# Substitutions in a minibinder against a TerB family protein

The target is a TerB family tellurite resistance protein from Bacteroidota.

Target sequence: MTINSELSEEEIKSIKASFFNILALFLNNENIQSRYVGCLMKWSAQLNLSQQDLHNIEDNFDQLEFTSPGTKLEKLQSIYHLVHMIYLDNVVEDIELEVATLYAERLGFKTNVVSELFKAIATAPFDGKKTSDVENEIAEFLELYID

Starting binder: RKSIREIIKLYIEFFRDLYDYIDENDEKKDNVLAYFLYEATKGDDDVDDVDDAELRKLLKSYREILKLIQ

Modelled complex:
Amino acid sequence: MTINSELSEEEIKSIKASFFNILALFLNNENIQSRYVGCLMKWSAQLNLSQQDLHNIEDNFDQLEFTSPGTKLEKLQSIYHLVHMIYLDNVVEDIELEVATLYAERLGFKTNVVSELFKAIATAPFDGKKTSDVENEIAEFLELYID
Amino acid sequence: RKSIREIIKLYIEFFRDLYDYIDENDEKKDNVLAYFLYEATKGDDDVDDVDDAELRKLLKSYREILKLIQ
Repeated sequence: MTINSELSEEEIKSIKASFFNILALFLNNENIQSRYVGCLMKWSAQLNLSQQDLHNIEDNFDQLEFTSPGTKLEKLQSIYHLVHMIYLDNVVEDIELEVATLYAERLGFKTNVVSELFKAIATAPFDGKKTSDVENEIAEFLELYID
Repeated sequence: RKSIREIIKLYIEFFRDLYDYIDENDEKKDNVLAYFLYEATKGDDDVDDVDDAELRKLLKSYREILKLIQ
């Protein structure tokens, strides 16, 4: 399991915020499948959660709440950063895309936004772009995939 | 059957105990995480071959969590 060095500090902070929101979503929704916890375990290791992060989760375990990003663009950026981390991982698992989709739906996006972002990232090199350059184009997804 | 809250609590406690083990034994986190990935792919019988009693407990706890999330 490898910490992904191709993510910027800003991306890591964004993904950590998304991780805590997904954790809160899981803690407050009895219908979440237990197998999805494996995704949180993988991401917590990839994000290199600190002792302080763990302490904060434990101290606030019963009070963790989903805190949505403010604008629709900020919500989409959060989804993009998470999908980017999933793509950069050499071992992409379907469960990661499923959990990312639950997160995107909670943020008000159609179920296919995650797969479309993943495809855009994966095809970027064939267009002569870096995978990180896809972020500059994410606004095009707002009108297509928001509910 | 354990609730998703109980399973998540078990994982957070495991992760804290893992970090304590890393700090107490002056280990590099990446080496310990690689060890856990490797050992988690083995059968249950291989866990008893681990000489470090504290690490053996951690590995058993991790494998129990993996069974709960299948």

Nothing here is measured: every structure and every effect on binding is a model's prediction.

## Mutant 1

How does Asp30Asn + Ile69Phe affect the binder's predicted affinity? Affinity decreases sharply relative to the parent, the best design so far, and no reliable bound arrangement emerges.

The binder's Asp30 has no lasting target contact, whereas Ile69, in its third helix, rests on the target's Ser34 and Val37. An aromatic ring may be too bulky there, though neither substitution is tested alone.

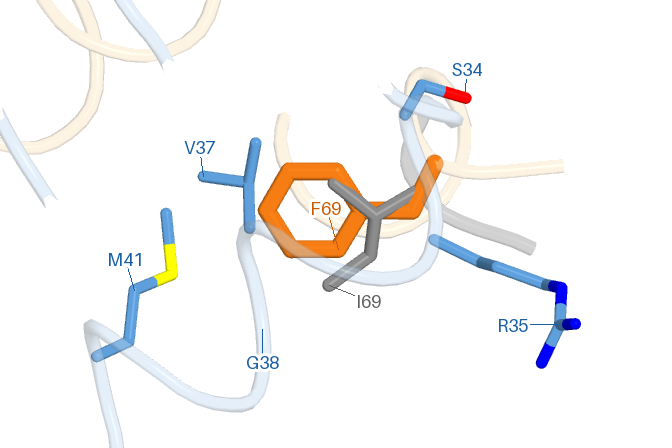
Ile69Phe near target Ser34 and Val37, with the old side chain gray, the new one orange and target residues blue. Each close-up shows one of several predicted models, with close polar atoms joined by dashes; the description keeps to bonds found in a majority of the models.

## Mutant 2

Would Ile8Val + Tyr19Phe + Asp30Glu hurt how the binder sticks? No, the model expects no real effect, and the parent stays.

In the binder's first helix, the shorter Val8 keeps the target's Leu27 and Phe61 but no longer reaches Leu23, Phe26 or Val37. Phe19 lacks the hydroxyl for tyrosine's hydrogen bond to the backbone of target Leu49, and Glu30 remains unengaged. The remaining nonpolar contact apparently suffices.

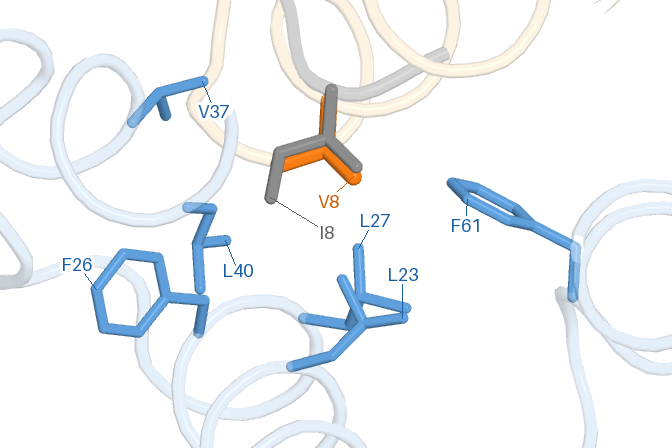
Ile8Val among target Leu23, Phe26, Leu27, Val37 and Phe61.

## Mutant 3

Is binding preserved in Ile12Arg + Lys29Ile + Leu68Tyr? No, it is predicted to be greatly reduced, and the binder finds no dependable placement.

The parent's Ile12 lies against target Ile57 and Glu58, where a long, charged arginine may fit poorly. Isoleucine also cannot make the hydrogen bond from Lys29, in the second helix, to target Asn48. The binder's Leu68 only grazes target Ser34. Blame cannot be apportioned.

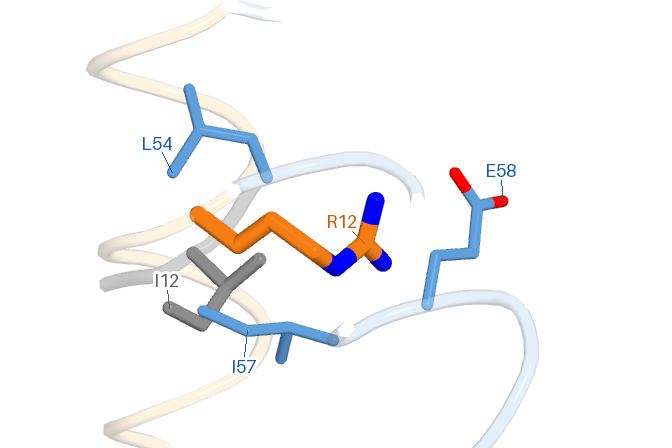
Ile12Arg beside target Leu54, Ile57 and Glu58.

## Mutant 4

Does Tyr11Phe + Arg16Glu + Leu68His make the binder stickier? No, it is modelled as about equally sticky, so the parent stays.

Phe11 trades tyrosine's hydrogen bonds to target Met41 and Ser44 for nonpolar contact with Val37, Leu40 and Met41. Glu16 touches target Leu54 but replaces a salt bridge to Glu58 with a like-charge pairing. His68 makes a backbone hydrogen bond with target Ser34. Either the lost polar bonds matter little or the gains offset them.

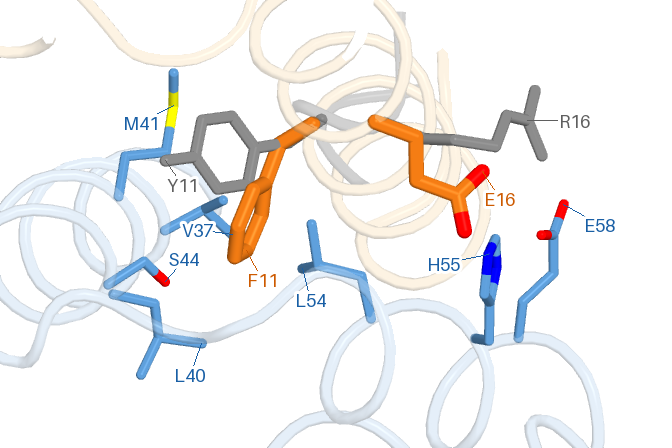
Tyr11Phe and Arg16Glu with target Leu40, Met41, Ser44 and Glu58.

## Mutant 5

What does Arg5Glu + Ile8Gly do to affinity? It lowers predicted affinity drastically, leaving no trustworthy model of the complex.

The parent's Arg5 lies on target Leu27 and Phe61, hydrogen-bonds to the Leu27 backbone and forms a salt bridge with Asp62, which glutamate would repel. Glycine removes the Ile8 side chain from its hydrophobic patch and tends to destabilize helices. Either change could account for the loss.

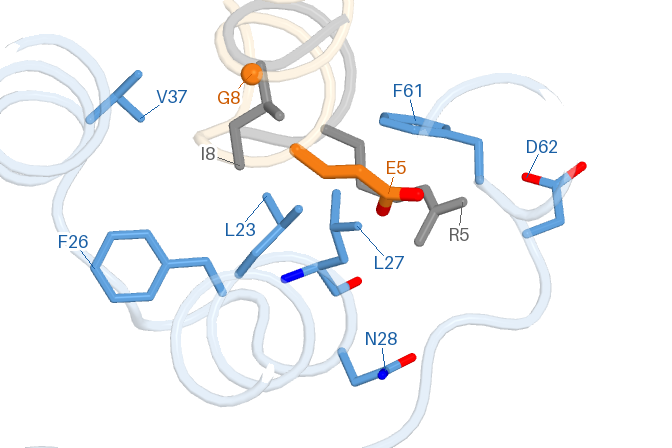
Ile8Gly and Arg5Glu near target Leu27, Phe61 and Asp62, with the mutant laid onto the parent's pose.

## Mutant 6

Up, down or flat: where does Tyr11Met + Arg16Ile take binding? Up, by prediction, and this mutant becomes the parent.

Flexible Met11 gives up tyrosine's hydrogen bonds and settles on target Leu40 and Met41. Ile16 abandons the salt bridge and lies across target Leu54, His55 and Glu58. Nearby, the binder's Ile8 gains Leu40 and its Phe15 gains Met41, although Tyr19 loses Leu49. Better nonpolar packing plausibly outweighs the lost bonds.

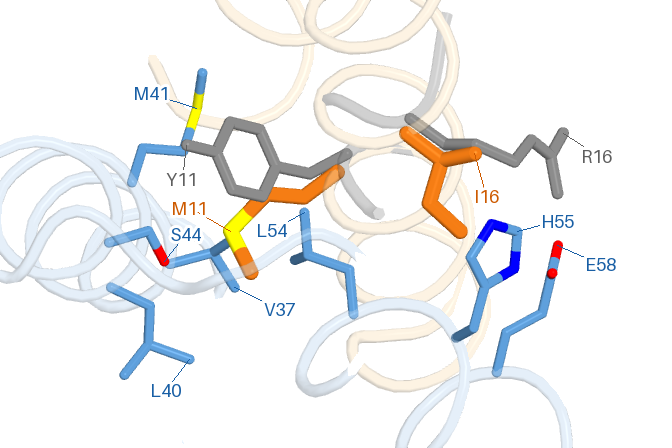
Arg16Ile and Tyr11Met with target Leu40, Met41, Leu54, His55 and Glu58.

## Mutant 7

Evaluate the effect of Lys9Arg + Tyr19Asp. Computed affinity increases, and both substitutions carry forward.

Arg9 lies on target Phe61, as lysine does. Tyr19, which in this parent rests only on target Leu54, becomes an aspartate touching Gln51. A small polar residue may suit that edge, and arginine can stack well on aromatic rings, but the contacts do not settle which helps.

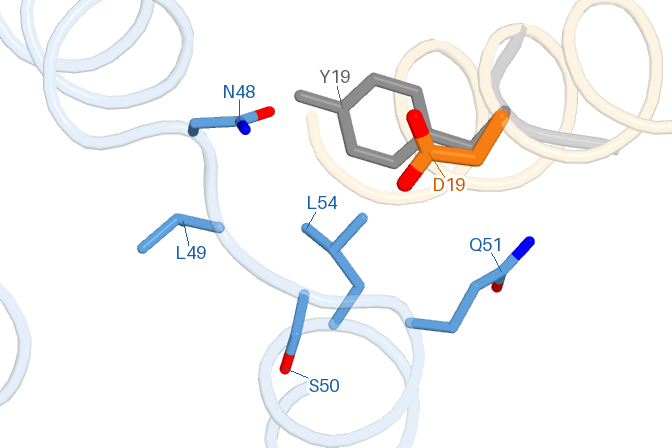
Tyr19Asp near target Gln51 and Leu54.

## Mutant 8

Would Lys29Leu + Ile69Trp hurt binding? Yes, it is predicted to hurt badly.

Leu29 loses the hydrogen bond to target Asn48. The binder also shifts: Trp69 lands on target Ala45, Asn48 and Leu49, away from isoleucine's place on Ser34 and Val37, while binder residues 19 and 20 lose Gln51. As in mutant 1, a large ring at 69 may not fit the original site.

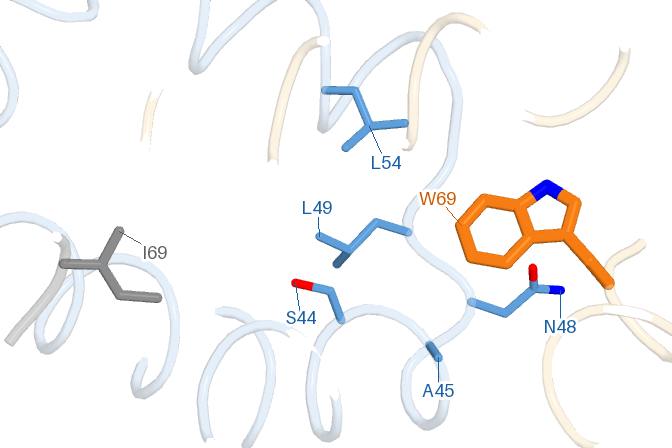
Ile69Trp near target Ala45, Asn48 and Leu49, with the parent laid onto the new pose.

## Mutant 9

Does binding survive Phe15Ala + Ile16Lys + Leu33Phe intact? No, the model finds it reduced.

The parent's Phe15 spans target Met41, Ser44, Ala45 and Leu54; alanine retains only Leu54. Lys16 forms a salt bridge with target Glu58, and Phe33 reaches Met41, Lys42 and Ala45, where leucine merely brushes Ala45. These gains apparently cannot make up for the missing ring at 15.

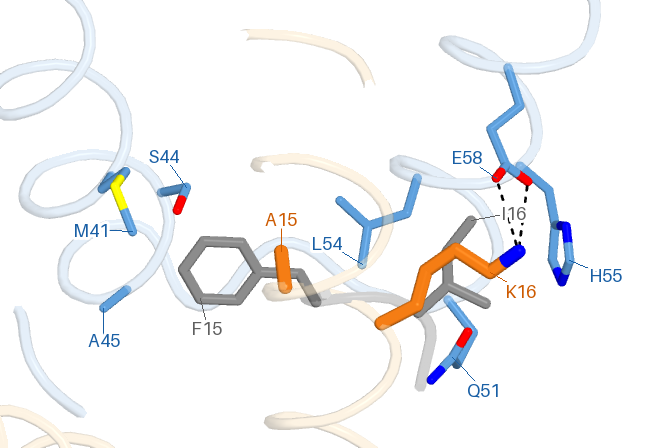
Ile16Lys and Phe15Ala with target Met41, Ser44, Leu54 and Glu58.

## Mutant 10

Does Ile12Ala + Phe15Trp make the binder stickier? No, it is expected to be far less sticky.

Ala12 still touches target Ile57, though with less surface. Trp15 keeps Met41, Ala45 and Leu54 and hydrogen-bonds to Ser44, yet the binder's Ile8 loses target Phe26 and Leu40. Shrinking one side chain and enlarging its neighbor may unseat the first helix, but the contacts only partly explain so large a drop.

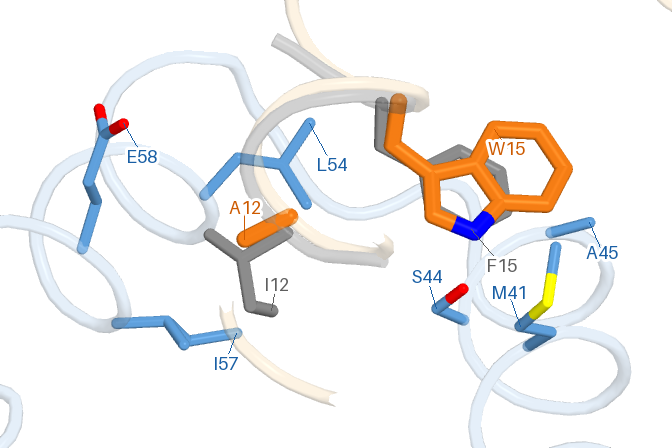
Phe15Trp and Ile12Ala with target Met41, Ser44, Leu54 and Ile57.

## Mutant 11

What does Ile16Glu + Tyr62Gln do to affinity? Nothing meaningful; predicted affinity holds steady, and the parent is kept.

Glu16 retains target Leu54, loses His55 and puts a like charge near Glu58. The binder's Gln62 touches target Met41, as tyrosine does. Together with mutant 4, this suggests that position 16 is tolerant, and cautions against crediting Ile16 alone for mutant 6.

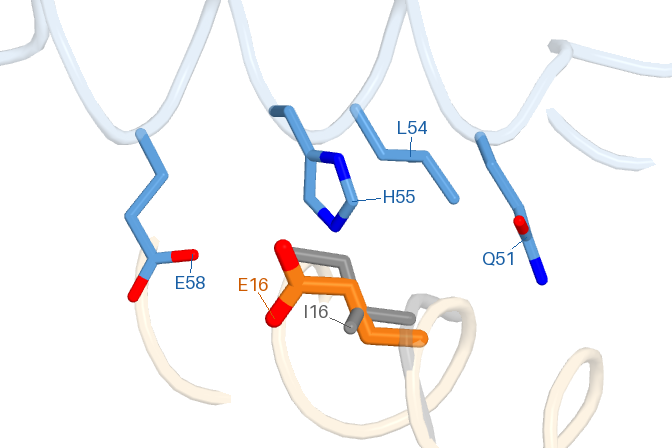
Ile16Glu near target Leu54, His55 and Glu58.

## Mutant 12

Is binding up, down or flat with Glu13Arg + Asp19Asn + Arg63Ile? Up, in the model, making this the new parent.

Arg13 turns a like-charge pairing with target Glu58 into a salt bridge. Asn19 still touches target Gln51, and its amide, able to donate as well as accept, hydrogen-bonds to that residue and the Leu49 backbone. Position 63 has no persistent target contact either way, so the first two substitutions probably supply the gain.

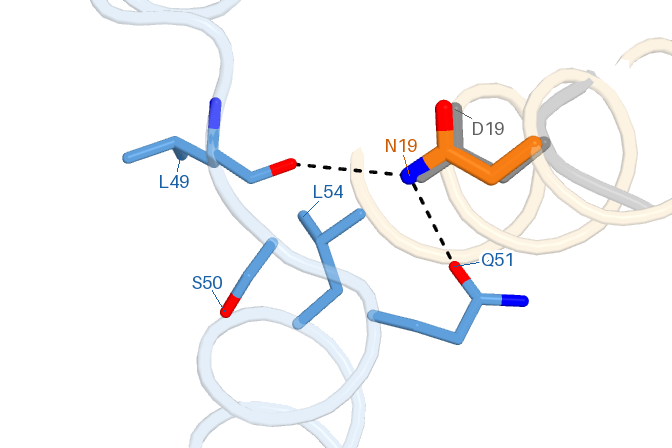
Asp19Asn beside target Leu49, Ser50 and Gln51.

## Mutant 13

Evaluate the effect of Asn19Phe + Tyr62Phe. Modelled affinity decreases.

Phe19 touches only target Leu54, forfeiting asparagine's hydrogen bonds to Leu49 and Gln51. The binder's Phe62 stays on target Met41, so position 19 is the likelier cause. Mutant 2 tolerates Phe19, but there it replaces the similar tyrosine, which has no hydrogen bond to Gln51 to lose.

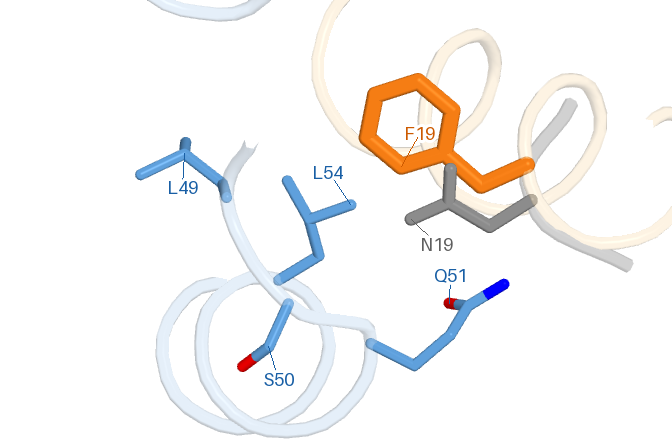
Asn19Phe near target Leu49, Gln51 and Leu54.

## Mutant 14

Would Ile4Tyr + Ile7Val + Phe15Val hurt the binder's grip? Yes, severely, according to the prediction.

The parent's Ile4 nestles among target Phe26, Ile32 and Val37. Tyr4 instead lies on Glu30 and Ile32 and hydrogen-bonds to the nearby target backbone. Val7 keeps target Val37, but Val15, like alanine earlier, retains only Leu54. New polar bonds seem poor compensation for thinner hydrophobic packing at two sites.

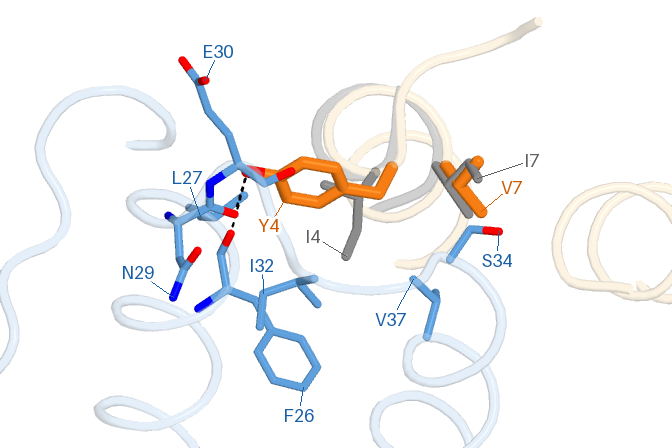
Ile4Tyr and Ile7Val with target Phe26, Glu30, Ile32 and Val37.

## Mutant 15

Is binding preserved in Leu68Phe + Ile69Lys? No, predicted binding is much weaker.

Phe68 loses leucine's light contact with target Ser34, and Lys69 leaves target Val37 for Asn48. The binder's Ile4 and Phe15 also lose target Phe26 and Ala45, respectively. Like the rings tried earlier, lysine may be unable to replace a compact aliphatic side chain at 69.

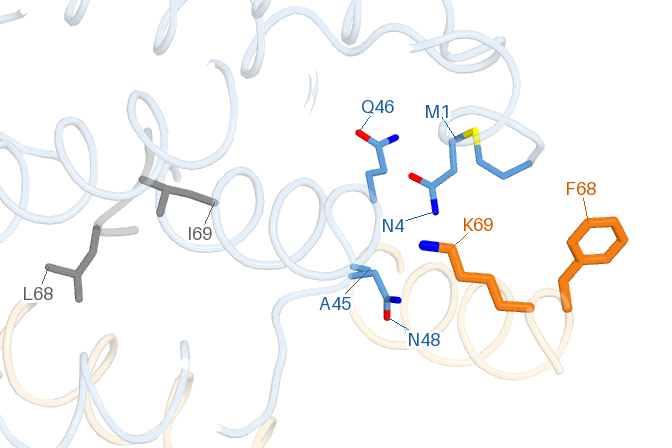
Ile69Lys and Leu68Phe near target Ala45, Gln46 and Asn48, with the parent laid onto the new pose.

## Mutant 16

Does Ile12Val + Thr41Ser + Ser61Gln make the binder stickier? No, it is computed to be about equally sticky, and the parent stands.

Val12 keeps isoleucine's contacts with target Leu54 and Ile57, while binder positions 41 and 61 engage the target neither before nor after. Valine presumably preserves the branched, nonpolar shape that alanine and arginine lack.

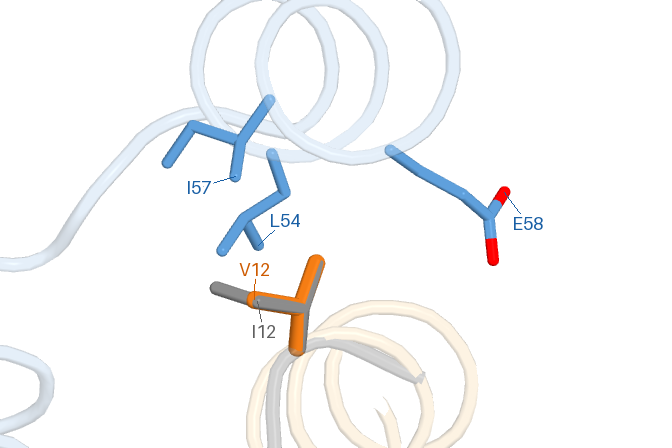
Ile12Val beside target Leu54, Ile57 and Glu58.

## What the predictions favor

The best design is mutant 12, which carries Lys9Arg + Tyr11Met + Glu13Arg + Arg16Ile + Tyr19Asn + Arg63Ile. It is predicted to bind far better than the starting binder, with a confidently modelled interface.

Final binder: RKSIREIIRLMIRFFIDLNDYIDENDEKKDNVLAYFLYEATKGDDDVDDVDDAELRKLLKSYIEILKLIQ

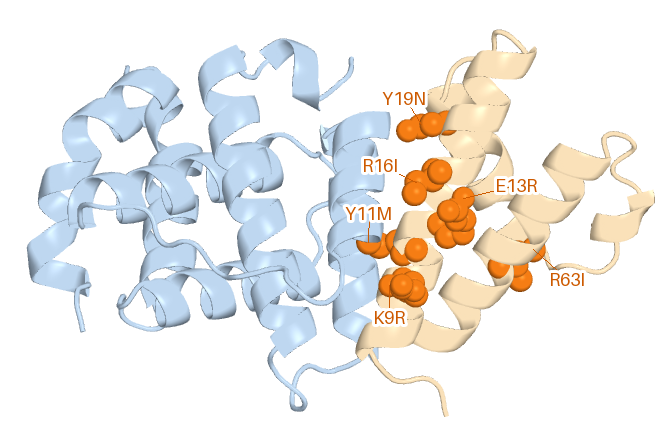
The final complex, with the target pale blue, the binder pale orange and side chains that differ from the start as orange spheres.

Since substitutions always come in groups, individual preferences are inferences. The binder's first helix carries most of the interface. The predictions favor branched aliphatic residues at 4, 8 and 12, against the target surface running from Phe26, Leu27 and Val37 to Leu54, Ile57 and Phe61; valine is tolerated at 8 and 12. They favor methionine at 11, on target Leu40 and Met41, and phenylalanine at 15, between Met41 and Leu54. In the third helix, isoleucine at 69 suits target Val37.

Around this core, the favored polar pairings are binder Arg5 with target Asp62, Arg13 with Glu58, Asn19 with Leu49 and Gln51, and Lys29 with Asn48. Binder positions 16 and 62 appear more forgiving. The changes to avoid are resizing Phe15, stripping position 8 or 12 to glycine or alanine, placing a ring or charge at 69, and trading core packing for hydrogen bonds.